# Side-chain swaps in a minibinder against an oyster lectin

The target is hepatic lectin isoform X1 from the Pacific oyster, Crassostrea gigas, and the sequence used may cover just one domain.

Target sequence: MITIVLVLTALTTLASTDRAVSVKANQRAPASVNAQRRAHCDRGWVFYEKRCYSFSTSKELYANAVAYCTEKGSSLVEFEGPSDESWVWLQSRVRGFEVLWIGIVYSNINGTTEYVGLSTGKKAKYQNWDGEQKQNGSPAMCPALTNRITWMNYSCMHKKHYVCEKPA

Starting binder sequence: MTKEEFEKRAEKAIKEVEELAKKKGGEEAKIALRAFEILAKKKSKNPEDGPPFMALIEILMEQLQ

Folding the sequences together gives this model.
Amino acid sequence: MITIVLVLTALTTLASTDRAVSVKANQRAPASVNAQRRAHCDRGWVFYEKRCYSFSTSKELYANAVAYCTEKGSSLVEFEGPSDESWVWLQSRVRGFEVLWIGIVYSNINGTTEYVGLSTGKKAKYQNWDGEQKQNGSPAMCPALTNRITWMNYSCMHKKHYVCEKPA
Amino acid sequence: MTKEEFEKRAEKAIKEVEELAKKKGGEEAKIALRAFEILAKKKSKNPEDGPPFMALIEILMEQLQ
């Protein structure tokens, strides 16, 4: 049932799909300095530690950023620990990004504030909240990585840069 | 949640997102509807994506207010 509705709706919004393709075309592809094939990642994606990362060129609302990553066969970045977090943060700072949406969402589990990974569907294991920011969760608040390399909740109606990730 | 519970909640959410987008109109509604369609398609292939999908639907409904 849901699948049939999705197909019909998708057919009526083909023009929207064309715009998403245009946004992807605006991303600069990194040049390979070694002409030998080292295609761990699609053109425009950056390889790091068995994953490919795409850094946005625009700021987007949280749900739109998630959808754009999903359309690319990827997911909004989720951090497994300080290593991948620090690397993504550094790459983002070099690009002039200050705050990044991250791929976890508020979920109320038995009255307790928790966060679920968008790609795993499970409670986030690594968490790096700034002070008591975890407790600021709600359906209208979305988590982001800040220039302090900590997580804060912001209104999901803000537009922020984002990073998509997928296995290499 | 059970597969039946999820499907019932998802069907209700789909209708509500469509109605909110119709009321809001404009470019923001088009982008939100596209985001919803992409996420719903992903979820239909993997039931374990249920909880994140429902959370994102709540965000999308707020976006369309």

The site centres on a target helix running from Tyr62 to Glu71, together with neighbouring strand and loop residues such as Val105, Leu118, Cys142, Cys156 and Met157. The 65-residue binder meets this surface with its second and third helices. All structures and binding effects described here come from computation, not measurement. Each variant is built on, and compared with, the best design so far.

## 1. Arg34 to Lys and Gln63 to Phe

Swapping Arg34 to Lys and Gln63 to Phe puts the variant far behind the starting design in the prediction. Originally, Arg34 in helix 2 forms a salt bridge with target Glu71, while Gln63 in helix 3 rests against target Leu61 and Met157 and hydrogen-bonds to Asn64. Phenylalanine cannot supply that side-chain bond, but the variant has no reliable docked position, so neither swap can be singled out. Both are discarded.

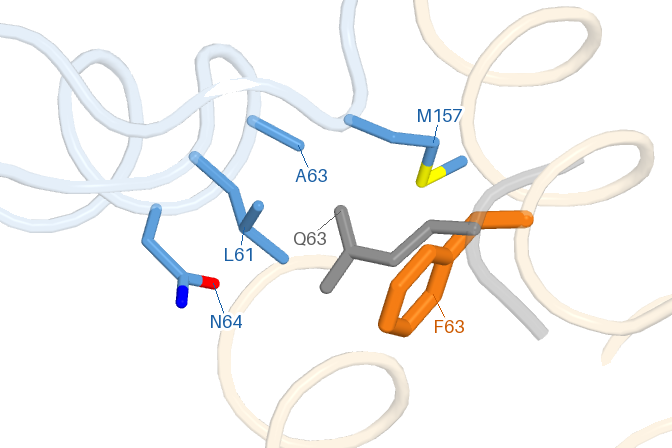
Gln63 to Phe near target Leu61, Ala63, Asn64 and Met157, with the old side chain gray, the new one orange and target residues blue. Throughout, dashed lines are the polar contacts of just the one model drawn; the description keeps to bonds found in a majority of the models.

## 2. Lys43 to Tyr

Changing Lys43 to Tyr gives a variant that scores far above the starting design. The lysine, in helix 2, has no lasting contact with the target, whereas the tyrosine lies against target Leu118 and hydrogen-bonds to its backbone. A rigid ring tipped with a hydroxyl probably suits this loop because it can cover a nonpolar side chain while reaching a polar main-chain group. The binder shifts, and its Leu56 loses touch with target Tyr62. Tyr43 is carried forward.

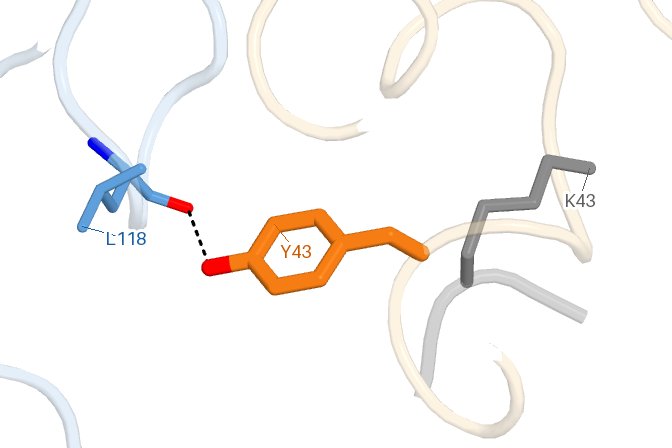
Lys43 to Tyr beside target Leu118.

## 3. Ala55 to Ile and Ile59 to Trp

With Ala55 to Ile and Ile59 to Trp, the variant scores far below the best design so far. Before the swaps, binder Ala55 meets target Val105, and binder Ile59 sits among target Tyr62, Cys142 and Cys156. Both replacements add bulk to the same face of helix 3, so crowding is plausible, although no dependable model of the complex emerges to confirm it.

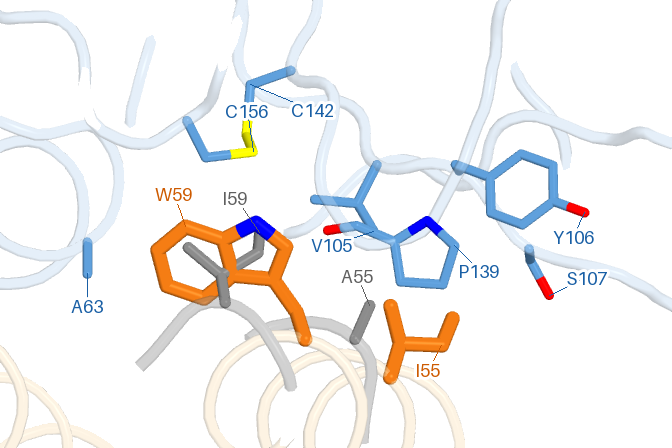
Ala55 to Ile and Ile59 to Trp near target Val105, Pro139, Cys142 and Cys156.

## 4. Ile31 to Leu and Leu39 to Tyr

The helix 2 pair Ile31 to Leu and Leu39 to Tyr comes out behind in the prediction. Either residue at position 31 only grazes target Asn64 and Tyr68. Tyr39 keeps the leucine's contacts with target Val66 and Ala67 and also reaches Ala63, hydrogen-bonding to its backbone. Elsewhere, binder Gln63 loses its bond to target Asn64, and binder Glu62 moves from target Met157 to Ala140. The larger ring may gain local contact at the expense of the wider fit.

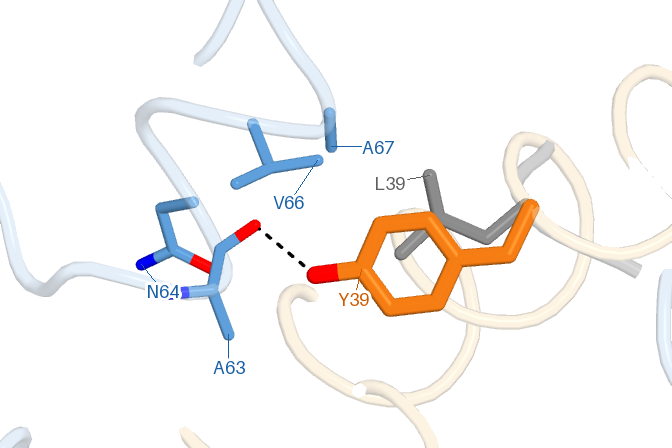
Leu39 to Tyr near target Ala63, Val66 and Ala67, with the old binder overlaid on the new pose.

## 5. Ile38 to Val

Trimming Ile38 to Val leaves the prediction essentially unchanged. Both side chains reach from helix 2 to target Ala67, Thr70 and Glu71, which suggests that isoleucine's extra carbon contributes little. Ile38 stays.

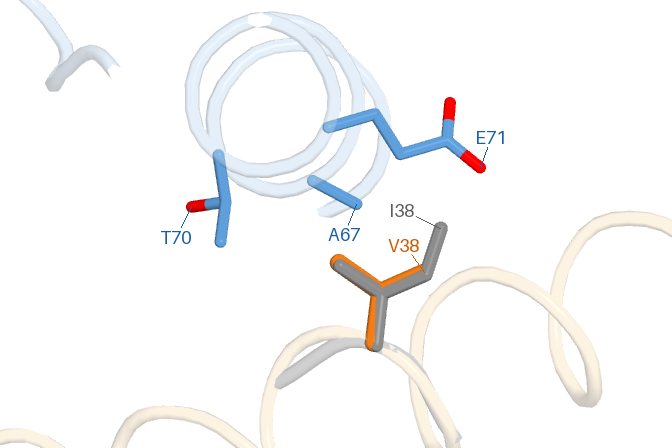
Ile38 to Val against target Ala67, Thr70 and Glu71, with the old binder overlaid on the new pose.

## 6. Ala35 to Val and Asp49 to Leu

Together, Ala35 to Val and Asp49 to Leu come out ahead in the prediction. In helix 2, Ala35 only brushes target Ala63, Asn64 and Ala67, whereas valine settles against them. In the binder's loop, Asp49 has no steady partner, but leucine meets target Thr120. Binder Leu56 also regains target Tyr62. Each swap appears to put nonpolar surface into unused space, though their contributions cannot be separated. Both are kept.

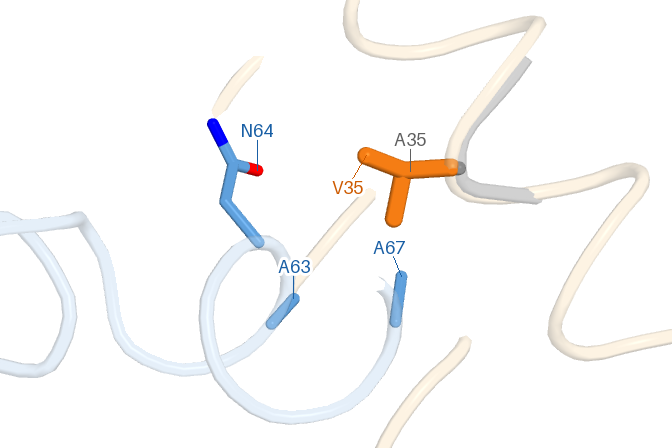
Ala35 to Val near target Ala63, Asn64 and Ala67, with the old binder overlaid on the new pose.

## 7. Pro52 to Val

The swap of Pro52 to Val scores about level with the best design so far. Near the start of helix 3, the proline contacts target Val116, Leu118 and Gly121. Valine retains only Leu118, and binder Leu56 loses its own contact with that residue. These losses carry no evident cost, which the contacts do not explain. The swap is not adopted here.

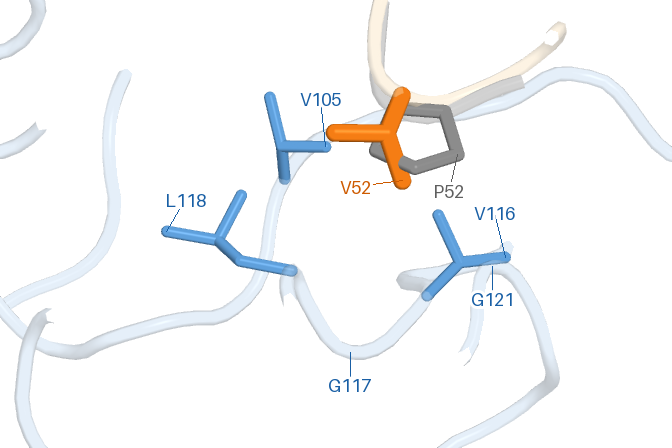
Pro52 to Val near target Val116, Leu118 and Gly121.

## 8. Pro51 to Glu and Glu62 to Ala

Combining Pro51 to Glu with Glu62 to Ala makes little difference to the prediction. At one end of helix 3, Pro51 skims target Ser107, Val116 and Gly121, and the glutamate replacing it hydrogen-bonds to Ser107. At the other, alanine gives up most of Glu62's contact with target Met157. The binder shifts, bringing its Glu18 against target Ile4. Gains and losses may cancel, or all may be minor. Neither swap is kept.

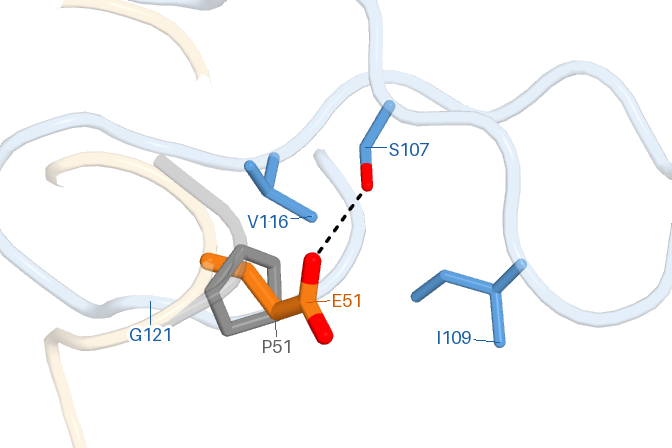
Pro51 to Glu near target Ser107, Ile109, Val116 and Gly121.

## 9. Pro52 to Thr and Gln63 to Tyr

A variant carrying Pro52 to Thr and Gln63 to Tyr scores below the best design so far. Thr52 keeps target Leu118 and hydrogen-bonds to the Gly117 backbone, but leaves Val116 and Gly121. Tyr63 spreads across target Leu61, Ala63, Cys156 and Met157, exchanging the bond to Asn64 for backbone bonds to Tyr62, Ala63 and Cys156. Meanwhile, binder Leu56 loses target Tyr62, and binder Glu62 trades target Met157 for Ala140. New hydrogen bonds thus do not guarantee better predicted binding, perhaps because accommodating them disturbs existing packing.

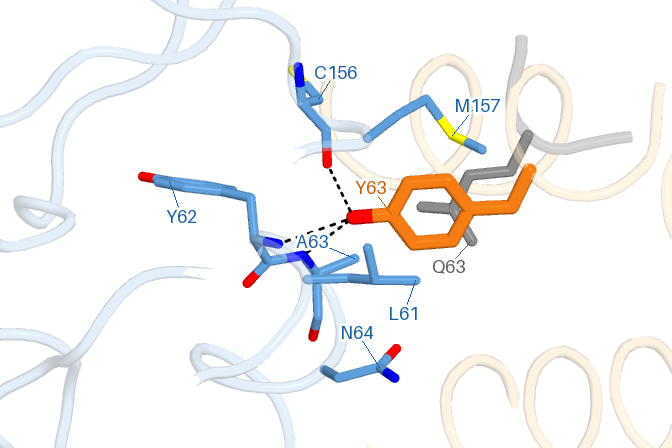
Gln63 to Tyr among target Leu61, Tyr62, Ala63, Asn64, Cys156 and Met157.

## 10. Arg9 to Leu

The prediction holds steady when Arg9 is swapped to Leu. Neither side chain makes a persistent contact with the target from this helix 1 position, so removing the charge probably has little bearing on the interface. Arg9 is retained.

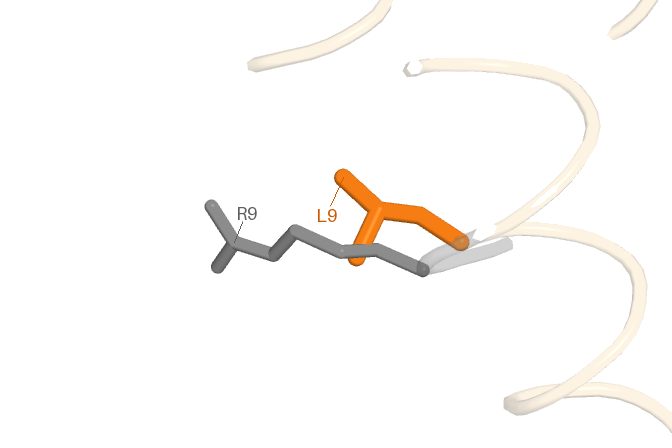
Arg9 to Leu, with the old binder overlaid on the new pose and no target residue close enough to draw.

## 11. Ile14 to Lys and Pro52 to Val

Pairing Ile14 to Lys with Pro52 to Val scores above the best design so far. In helix 1, Ile14 lightly touches target Thr3, while lysine has no steady partner. Val52 again keeps only target Leu118. The binder shifts so that its Leu49 gains target Ser119, and its Tyr43 stops packing against target Leu118 but holds the backbone hydrogen bond.

Pro52 to Val alone is neutral on the same background in variant 7, which points to Lys14 or the combination as the cause. The contacts do not show how the lysine would help. Both swaps are carried forward.

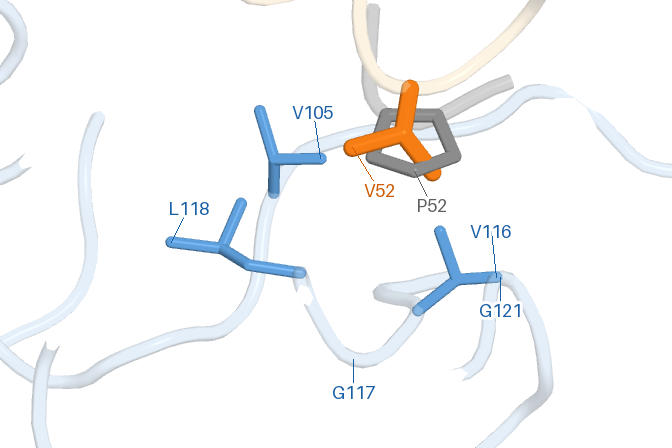
Pro52 to Val beside target Val105, Val116, Leu118 and Gly121.

## 12. Glu62 to Phe and Gln63 to Ala

Glu62 to Phe with Gln63 to Ala roughly ties with the best design so far. Phe62 keeps target Met157 and adds Ala140. Binder Ala63 loses the hydrogen bond to target Asn64 and scarcely reaches Leu61 and Met157. Either the glutamine is dispensable or the phenylalanine makes up for it. The pair is set aside.

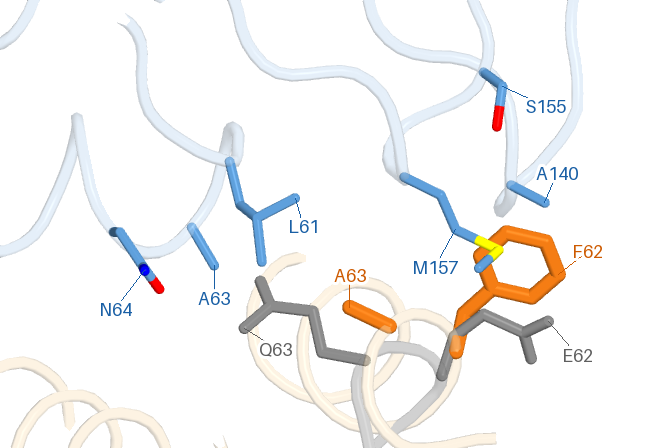
Glu62 to Phe and Gln63 to Ala near target Leu61, Asn64, Ala140 and Met157.

## 13. Lys42 to Ser and Ile59 to Pro

Swapping Lys42 to Ser and Ile59 to Pro leaves the variant behind in the prediction. Lys42 in helix 2 lies along target Thr70, which the short serine hardly reaches. Pro59 keeps target Cys156 but loses Tyr62 and Cys142. Proline also lacks the backbone amide hydrogen needed within a helix, so both thinner packing and strain in helix 3 could contribute.

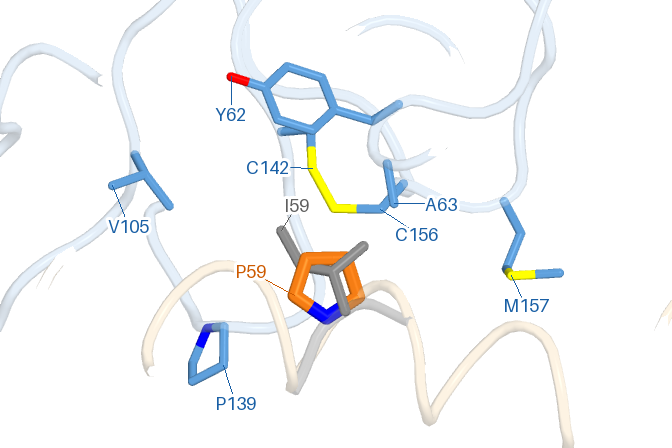
Ile59 to Pro near target Tyr62, Cys142 and Cys156.

## 14. Ile59 to Phe

On its own, Ile59 to Phe scores below the best design so far. The ring preserves the isoleucine's contacts with target Tyr62, Cys142 and Cys156 and adds Val105. However, binder Val35, Ala55 and Glu58 lose target Ala63, Val105 and Pro139, respectively. The likely reading is that phenylalanine has suitable chemistry for this nonpolar patch but is large enough to prop other residues away from the surface.

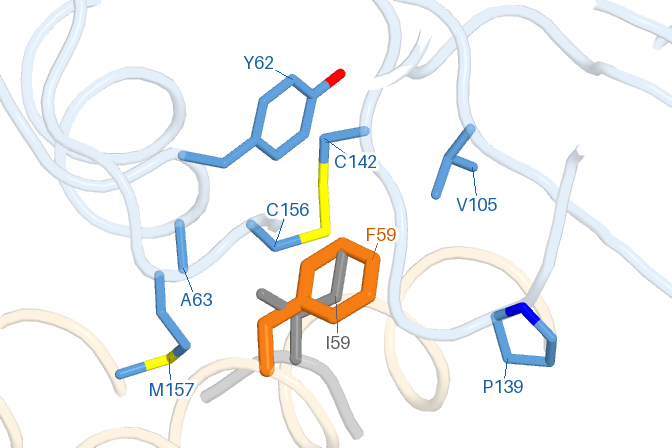
Ile59 to Phe among target Tyr62, Val105, Pro139, Cys142 and Cys156.

## 15. Leu39 to Phe and Gln63 to Arg

The combination of Leu39 to Phe and Gln63 to Arg comes out behind in the prediction. Phe39 adds target Ala63 to the leucine's Val66 and Ala67 contacts, and Arg63 reproduces the glutamine's contacts, including the bond to target Asn64. The losses lie elsewhere: binder Val35, Leu49 and Leu56 part from target Asn64, Ser119 and Tyr62, respectively. As in variant 4, a ring at position 39 may unsettle the fit, although neither variant tests it alone.

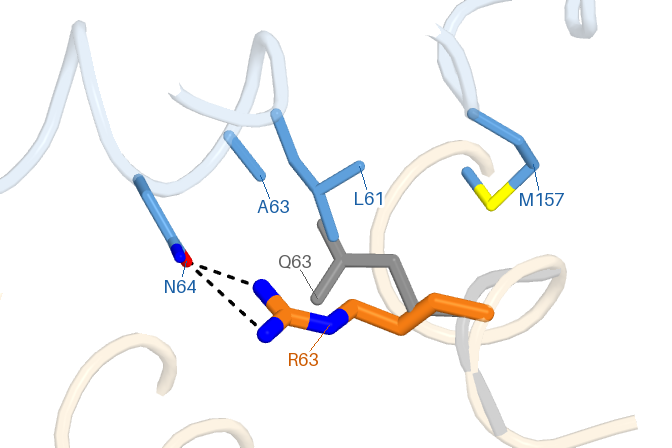
Gln63 to Arg near target Leu61, Asn64 and Met157, with the old binder overlaid on the new pose.

## 16. Glu58 to Arg and Glu62 to Trp

Little changes in the prediction with Glu58 to Arg and Glu62 to Trp. The arginine gives up Glu58's contact with target Pro139, while Trp62 keeps target Met157 and adds Ala140. This side of helix 3 seems to tolerate large changes in charge and size, unless the effects offset each other. Both glutamates stay.

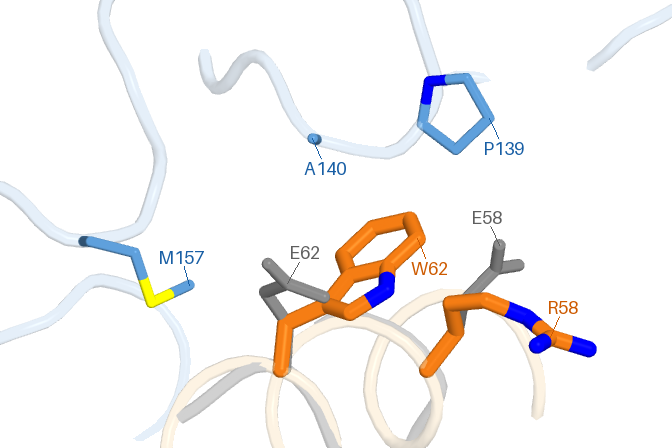
Glu58 to Arg and Glu62 to Trp near target Pro139, Ala140 and Met157.

## 17. Arg34 to His and Glu62 to Val

With Arg34 to His and Glu62 to Val, the variant scores on a par with the best design so far. By now Arg34 makes only glancing contact with target Glu71, and histidine forms a hydrogen bond there. Val62 meets target Ala140 in place of Met157. Binder Gln63 also leaves Met157 and gains backbone bonds to target Tyr62 and Ala63. The rearrangement brings no clear benefit and is not kept.

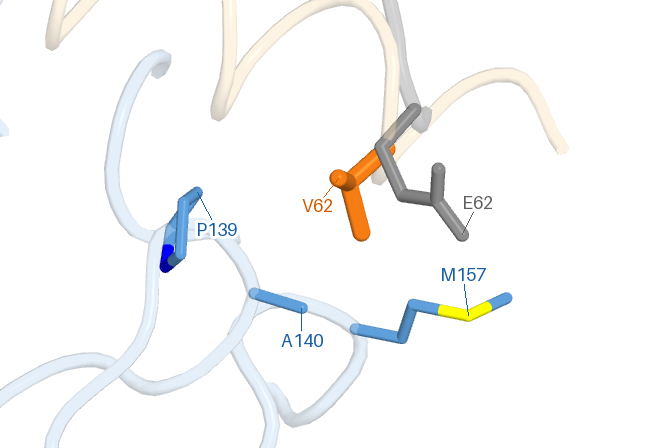
Glu62 to Val near target Pro139, Ala140 and Met157.

## 18. Ile38 to Tyr and Ile59 to Val

Ile38 to Tyr together with Ile59 to Val scores below the best design so far. Tyr38 touches and hydrogen-bonds to target Glu71 but abandons Ala67 and Thr70. Val59 retains the isoleucine's partners. Binder Leu49 and Leu56 lose target Ser119 and Tyr62, respectively, binder Glu62 moves from target Met157 to Ala140, and binder Gln63 gains a bond to the target Ala63 backbone. Poorer coverage of the target helix is a plausible cause, but a looser fit at position 59 cannot be excluded.

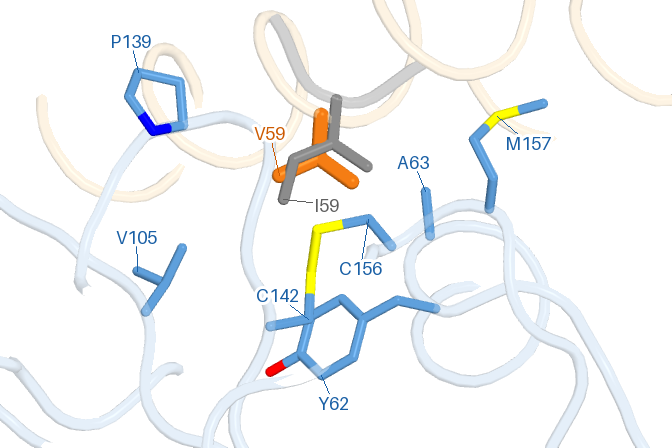
Ile59 to Val near target Tyr62, Cys142 and Cys156.

## The best design and what the target favors

The best design overall is variant 11, which carries Ile14 to Lys, Ala35 to Val, Lys43 to Tyr, Asp49 to Leu and Pro52 to Val. It comes out far ahead of the start in the prediction, and its interface is modelled with confidence.

Final binder sequence: MTKEEFEKRAEKAKKEVEELAKKKGGEEAKIALRVFEILAKKYSKNPELGPVFMALIEILMEQLQ

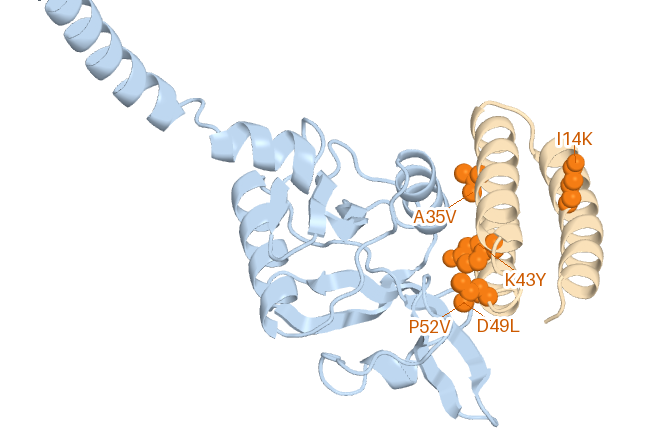
The whole final complex, with the target pale blue, the binder pale orange and side chains that differ from the start as orange spheres.

The predictions favor a core of modestly sized aliphatic side chains. Binder Val35, Ile38 and Leu39 follow the target helix around Ala67, with Lys42 alongside target Thr70, and valine serves equally at position 38. Binder Ala55, Leu56 and Ile59 cover the nonpolar surface around target Tyr62, Val105 and Cys142. Every variant that replaces Ile59 falls behind, though only phenylalanine is tested alone.

At the target loop from Leu118 to Thr120, the clearest preference is for tyrosine at binder position 43, which hydrogen-bonds to the backbone. Binder Leu49, also against this loop, is favored jointly with Val35, and Val52 jointly with Lys14, which has no steady target contact.

Binder position 62 appears to accept small, large or charged side chains. At position 63, the predictions favor glutamine, or alanine alongside Phe62, over larger residues. They also argue against proline at 59, added bulk at 55 and aromatic rings at 38, 39 or 59, although most of this evidence comes from paired swaps. Overall, they favor filling small gaps and engaging the target loop while leaving the central packing undisturbed.